# Side-chain swaps in a nanobody modelled against a Nonomuraea TPR protein

The target was a tetratricopeptide repeat (TPR) protein from Nonomuraea, possibly a single domain of it.

Target sequence: MNNLGLALREVRRFEEAIAAHEQATAIHREVGDRHAEGRALNNVGIALQQVWRFEEAIASHQQAATIFEAFGDHYSRDIALANLAEDRRLRDE

The site spanned helical residues including H35, R39, N42, N43, I46, F68, Y75, D78 and I79, along with loop residues G72 and D73. The binder was a nanobody, numbered sequentially along its chain, and served as the first working design.

Starting sequence: QVQLQESGGGLVQPGGSLRLSCAASGLISDRYATSWYRQAPGKERELVATTRSRSGSTQYADSVKGRFTISRDNAKNTVSLQMNSLKPEDTAVYYCNLEELVDGRLYDYWGQGTQVTVSS

In silico complex, binder last:
């Protein structure tokens, strides 16, 4: 497998992870599990960052941080905010 | 695989004390937070206390401040919740939760829960 084929396979893996996390986010929202929704949004944001979808990553990390703040989970909020800052840094390079 | 083992629940009179313990194994990161949650019948699960692995910083729900103390033994990867001045309102199943940070992603693990009952 050449380097282009390896790179395309990696992008496909992240896109599949994005779809899985987005489905998990919707399920957690429907059942009212706010903390799980925040974690799924954080993790989908990381996957979006890996495929250079920075505006979507920023939005996902912001939503996660908002959820964690409202839940009172400052640890997870700080993680989501740090990931948000990294999204912005990478976008602006 | 992270595994959590809880202990220390039980029945206690109002005003009494209990100490919960949560031992963790299988961690692959040194960045994580360990929390205690509780859930009373018919209520949503609520965060009670958190401590962070690196900084050791703590956070408490307003309802338990001054009565509960979370502490860590890093050498044993064990987190304890000292619960003093217990009230009937503290009756709940208490869950140990660990959130592990791996490459920016959050993964959580839960204990099976331990019952705390505060009754005359």
């Amino acid at each position: 497998m050449n380097n282009l084929g390896l790179a395309l396979r990696e992008v496909r893996r992240f896109e599949e992870a994005i779809a899985a996390h987005e489905q998990a986010t919707a399920i957690h929202r429907e059942v009212g599990d706010r903390h799980a929704e925040g974690r799924a949004l954080n993790n989908v944001g990381i996957a979006l960052q890996q495929v250079w979808r920075f505006e979507e990553a920023i939005a996902s990390h912001q939503q996660a941080a908002t959820i964690f703040e409202a839940f009172g989970d400052h640890y997870s909020r700080d993680i989501a905010l740090a990931n948000l800052a990294e999204d912005r840094r990478l976008r602006d390079e | 695989q992270v595994q959590l083992q809880e202990s220390g629940g039980g029945l206690v009179q109002p005003g009494g004390s209990l100490r919960l313990s949560c031992a963790a194994s299988g961690l692959i990161s040194d960045r994580y937070a360990t929390s205690w949650y509780r859930q009373a019948p018919g209520k949503e699960r609520e965060l009670v206390a958190t401590t962070r692995s690196r900084s050791g910083s703590t956070q408490y729900a307003d309802s338990v401040k001054g009565r509960f103390t979370i502490s860590r033994d890093n050498a044993k990867n064990t987190v304890s919740l000292q619960m003093n001045s217990l009230k009937p309102e503290d009756t709940a199943v208490y869950y140990c939760n660990l959130e592990e940070l791996v490459d920016g992603r959050l993964y959580d693990y839960w204990g099976q829960g331990t019952q705390v009952t505060v009754s005359s």

All structures and binding effects described here were computed, not measured.

## L101→P/G104→F/L106→F

In the binder's CDR3, L101 lay against target I79, and the G104 backbone hydrogen-bonded to N42 and N83. L106 contacted F68, S76 and I79, with a backbone hydrogen bond to N43. The swaps were predicted to make the binder less sticky, and it was not carried forward. No reliable pose emerged. Backbone restriction or added bulk may have disturbed the loop, but no single swap could be blamed.

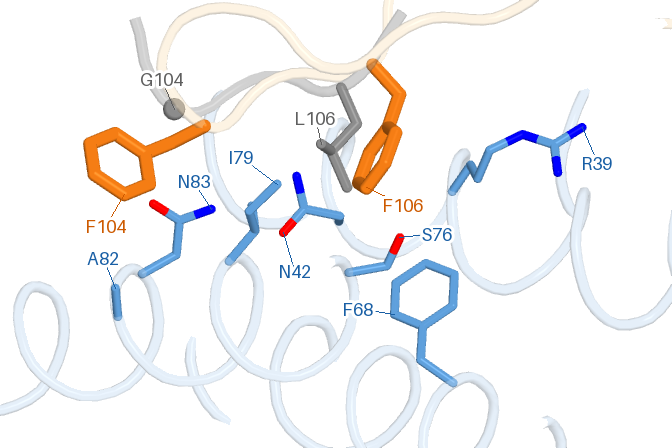
L106→F and G104→F near target N42, F68, I79 and N83, with old side chains gray, new ones orange and target residues blue. These views use one predicted model apiece and draw its polar contacts as dashes; the text goes by what most predictions agree on, which may be fewer bonds.

## A33→L/R52→N/G104→R

Binder A33 (CDR1) and R52 (CDR2) both touched target Y75, and R52 formed a salt bridge with D78. G104 supplied its backbone bonds to N42 and N83. The predicted hold became far looser, and the mutant could not be placed with confidence. Loss of the salt bridge, crowding at Y75 and replacement of glycine were all possible causes.

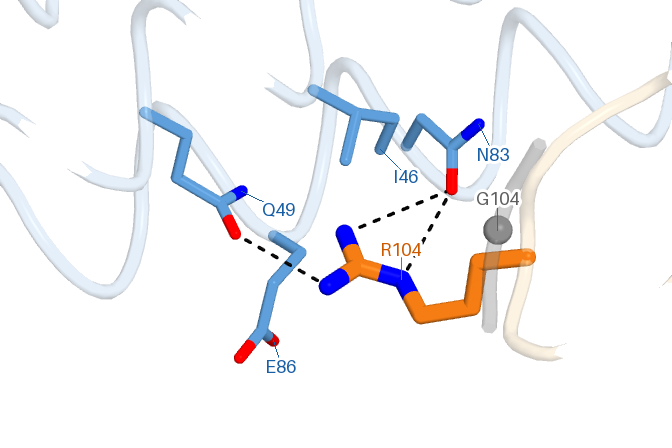
G104→R near target I46, Q49, N83 and E86.

## D108→K

Binder D108, in CDR3, formed a salt bridge with target R39. The computed verdict on lysine was strongly detrimental, with no dependable pose. Charge reversal probably turned attraction to R39 into repulsion.

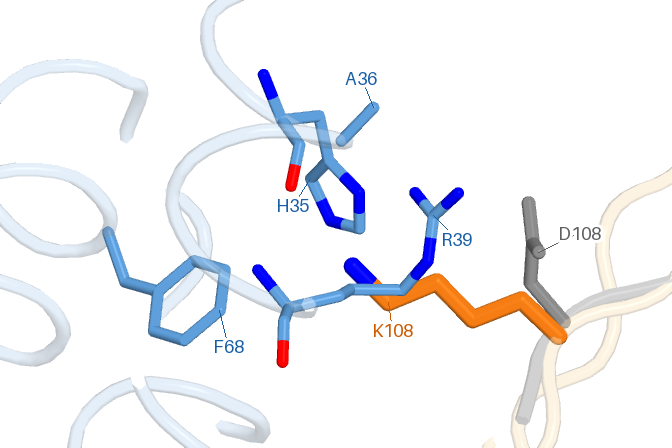
D108→K, overlaid on the working design's pose, near target H35, R39 and F68.

## D103→G/G104→R

Binder D103 only grazed target I46, while neighboring G104 bonded to N42 and N83. This pair rendered the binder far less sticky in the prediction and left its placement uncertain. Glycine permits backbone angles that other residues disfavor, so shifting it by one position may have reshaped the CDR3 turn.

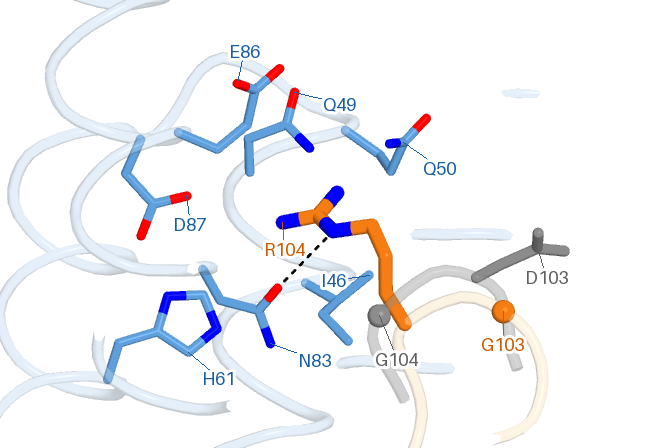
G104→R and D103→G near target I46, Q50, N83 and E86.

## R31→P/D103→N

Binder R31, in CDR1, made marginal contact with target Y75, as D103 did with I46. The modelled hold was much looser, and no convincing complex formed. Such faint contacts did not explain the loss, although either swap could have altered loop shape.

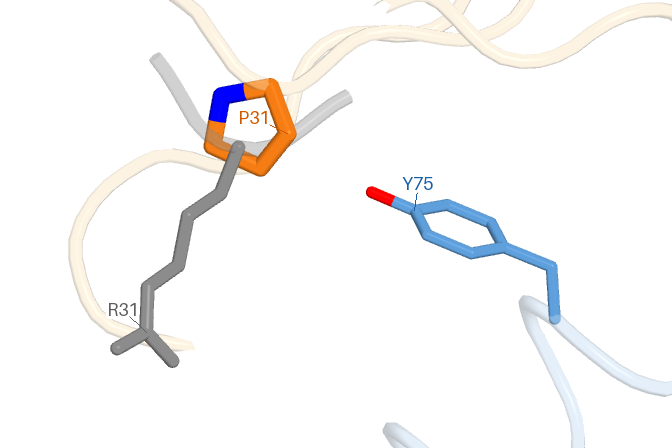
R31→P beside target Y75.

## Q59→R/L101→S/D108→M

Binder Q59, in CDR2, hydrogen-bonded to the backbone of target G72 and rested on H74. L101 contacted I79, and D108 paired with R39. This mutant was predicted to be beneficial and became the working design.

R59 and S101 retained their predecessors' contacts, while M108 lay against R39 without a salt bridge. The backbones of binder R31 and Y32 gained hydrogen bonds to Y75, suggesting closer seating of CDR1. The salt bridge was therefore dispensable in this combination, but the gain could not be assigned to one swap.

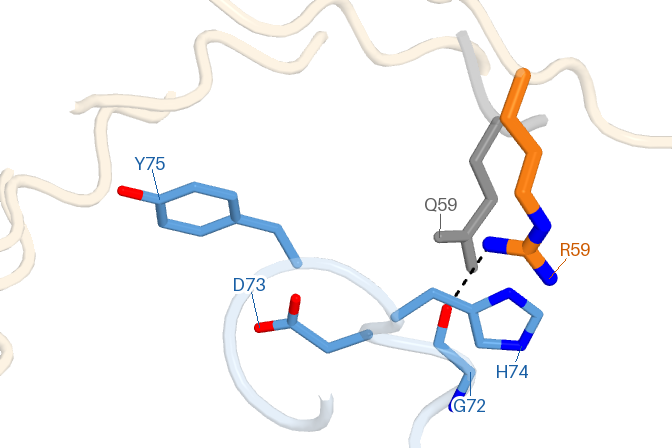
Q59→R near target G72, D73, H74 and Y75.

## G104→N/R105→F

Binder G104 bonded to target N42 and N83, and R105, next along CDR3, lay against N43 and I46. The swaps were expected to leave the binder far less sticky, and no trustworthy pose was found. Like the earlier mutants lacking G104, this one suggested a need for glycine, though that swap was never made alone.

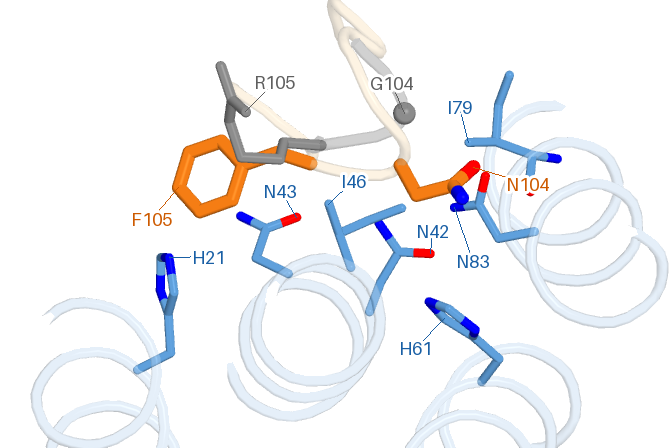
G104→N and R105→F, overlaid on the working design's pose, near target N42, N43, I46 and N83.

## D103→W

Binder D103 still just brushed target I46. Tryptophan greatly loosened the predicted hold and left the pose unresolved. Direct contacts offered no explanation. Aspartate often stabilizes tight turns, so its role may have lain within the binder.

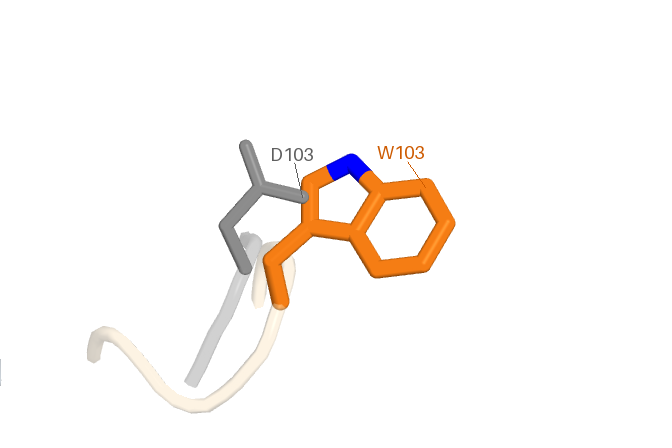
D103→W, with no target residue close enough to be drawn.

## R59→N/D103→S/L106→F

Binder R59 engaged target G72 and H74, and D103 skimmed I46. L106 sat among N42, F68, S76 and I79, its backbone bonded to N43. The computed effect was severely detrimental, with no credible placement. Asparagine may have been too short to reach G72, phenylalanine too large for the leucine's niche, or serine unable to support the turn.

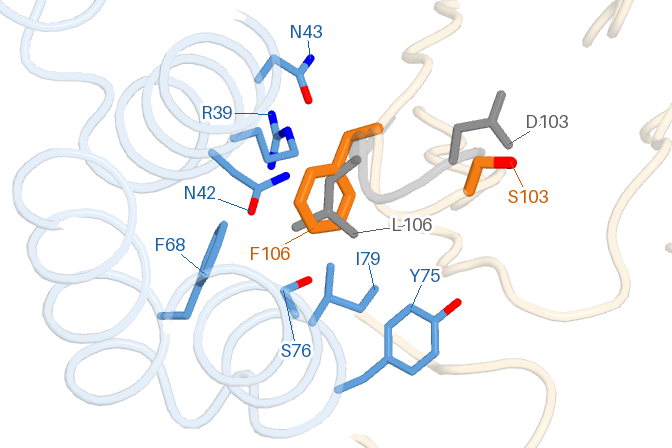
L106→F and D103→S, with target N42, F68, S76 and I79 among the residues drawn.

## S101→A

Binder S101 touched target I79. Alanine made the binder stickier in the model, and this mutant became the working design. A101 kept the same contact. Its methyl group probably suited the nonpolar isoleucine better than a hydroxyl, which is costly to bury without a partner.

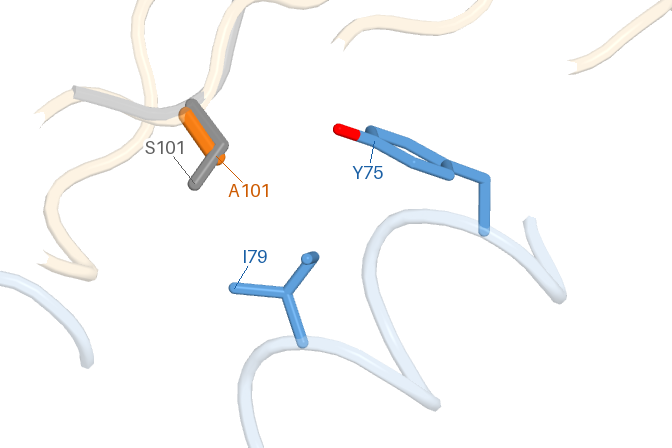
S101→A near target Y75 and I79.

## E99→P

Binder E99, in CDR3, hydrogen-bonded to target H35 and S76 and touched Y75, but lay near the like-charged D73. With proline, the predicted hold was far looser and the pose uncertain. Although the swap removed a charge conflict, proline lacks a backbone NH and may have distorted the base of the loop.

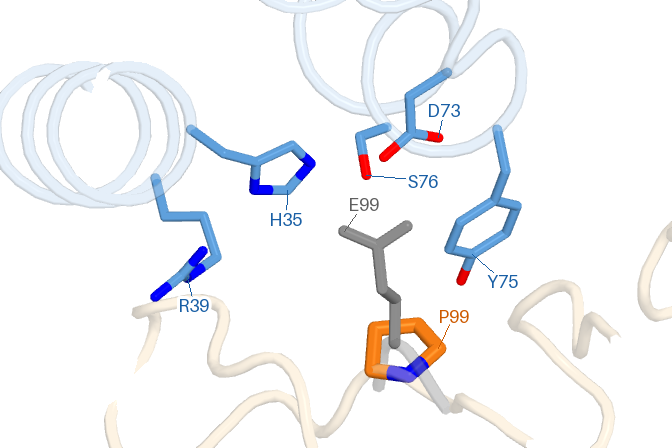
E99→P, overlaid on the working design's pose, near target H35, D73, Y75 and S76.

## Y107→R

Binder Y107, in CDR3, made only glancing contact with target N43. Arginine was computed to be detrimental and was not kept. R107 had no persistent target contact. The small contact change explained little, and the ring may instead have helped support the loop.

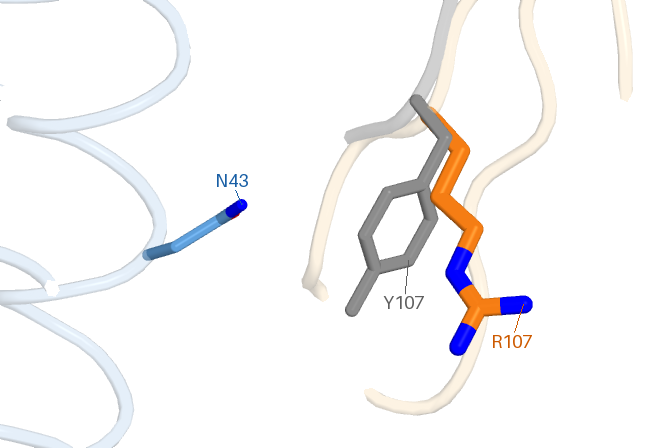
Y107→R near target N43.

## E99→S/R105→Y

Binder E99 bonded to target H35 and S76 close to D73, and R105 contacted N43 and I46. Together, the swaps rendered the binder stickier in the prediction, giving a new working design.

S99 touched Y75, having shed both the hydrogen bonds and the charge conflict. Y105 lay on N43 and I46, where an aromatic face plausibly fitted better than a charged side chain. Binder framework residue Y37 now touched and hydrogen-bonded to H35. The A101 backbone gained a bond to Y75, while Y32 lost its own.

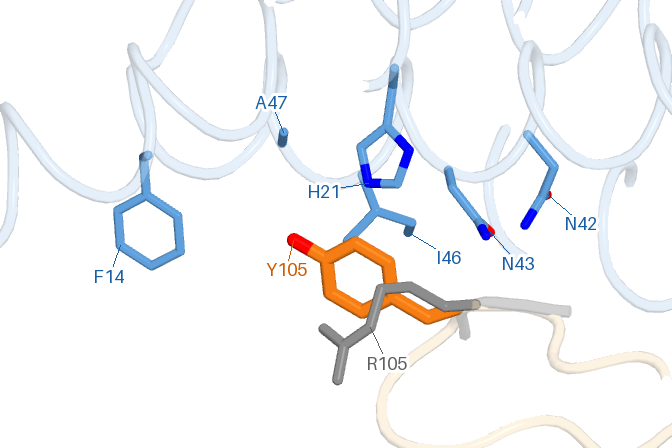
R105→Y near target F14, H21, N43 and I46.

## M108→W

Binder M108 now rested against target H35, R39 and F68. Tryptophan made the modelled hold much looser. W108 still touched H35 and R39 but not F68, and binder Y37 lost its hydrogen bond to H35. The rigid ring probably could not fit a space to which flexible methionine had adapted.

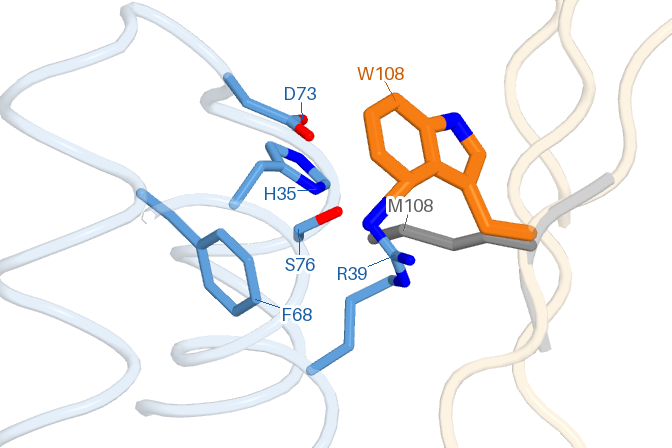
M108→W near target H35, R39 and F68.

## A33→R

Binder A33 sat against target Y75. The predicted verdict on arginine was strongly detrimental, and no well-defined complex resulted. As leucine here had also been part of a mutant without a reliable pose, the position likely had room only for a small side chain.

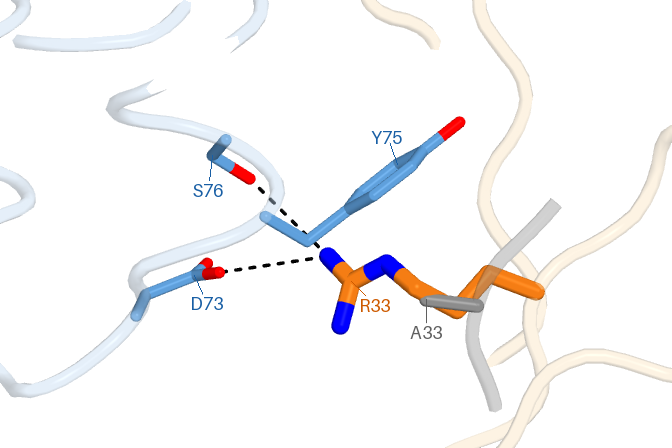
A33→R near target D73, Y75 and S76.

## Y105→R

Binder Y105 contacted target N43 and I46. Restoring the original arginine while keeping S99 was predicted to make the binder far less sticky. R105 reached the same residues, but Y37 lost its contact and bond with H35, and M108 left F68. This isolated tyrosine as important in the S99 background, perhaps because it seated the binder in a way that supported those more distant contacts.

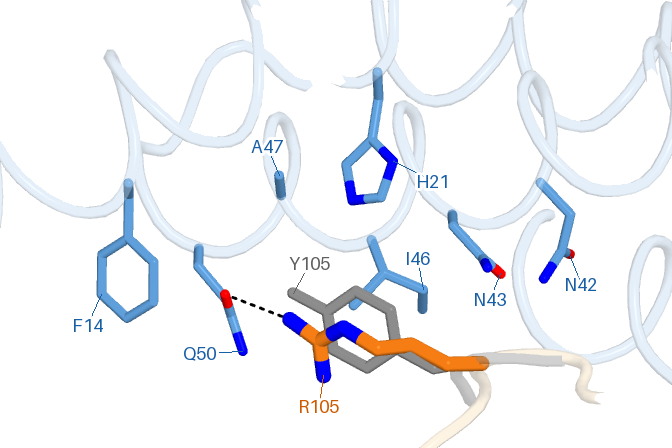
Y105→R near target F14, H21, N43 and I46.

## Final design

The best design was the one reached with E99→S/R105→Y, which carried Q59→R/E99→S/L101→A/R105→Y/D108→M relative to the start. It was predicted to bind far better than the starting nanobody, with a confidently modelled interface.

Final sequence: QVQLQESGGGLVQPGGSLRLSCAASGLISDRYATSWYRQAPGKERELVATTRSRSGSTRYADSVKGRFTISRDNAKNTVSLQMNSLKPEDTAVYYCNLSEAVDGYLYMYWGQGTQVTVSS

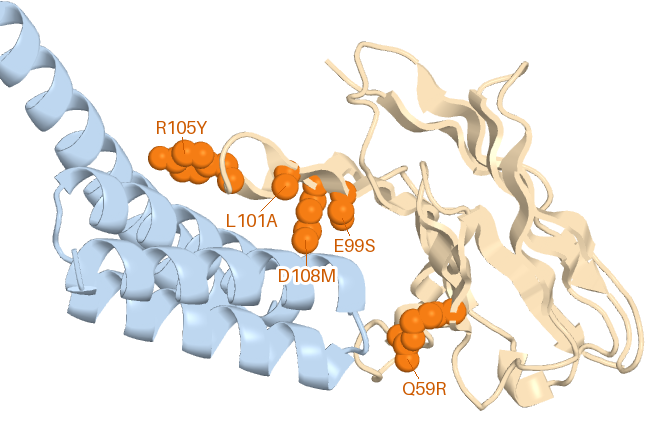
The final complex, with the target pale blue, the binder pale orange and side chains that differ from the start as orange spheres.

## What the predictions favored

CDR3 carried much of the interface. The predictions favored a small nonpolar residue at binder position 101 against target I79, tyrosine at 105 over N43 and I46, and flexible, uncharged methionine at 108 against H35, R39 and F68. The best design retained G104, bonded through its backbone to N42 and N83, and L106 among F68, S76 and I79, although neither was varied alone.

Around target Y75, the favored arrangement had small binder residues at 33 and 99, with R52 bridging to D78. R59 engaged H74, and framework Y37 bonded to H35 and D73. The individual benefits of S99 and R59 remained unestablished.

The predictions argued against lysine or tryptophan at binder position 108, proline at 99, and arginine at 33, 105 or 107. They also favored leaving D103 and Y107 in place, even though both made little contact with the target.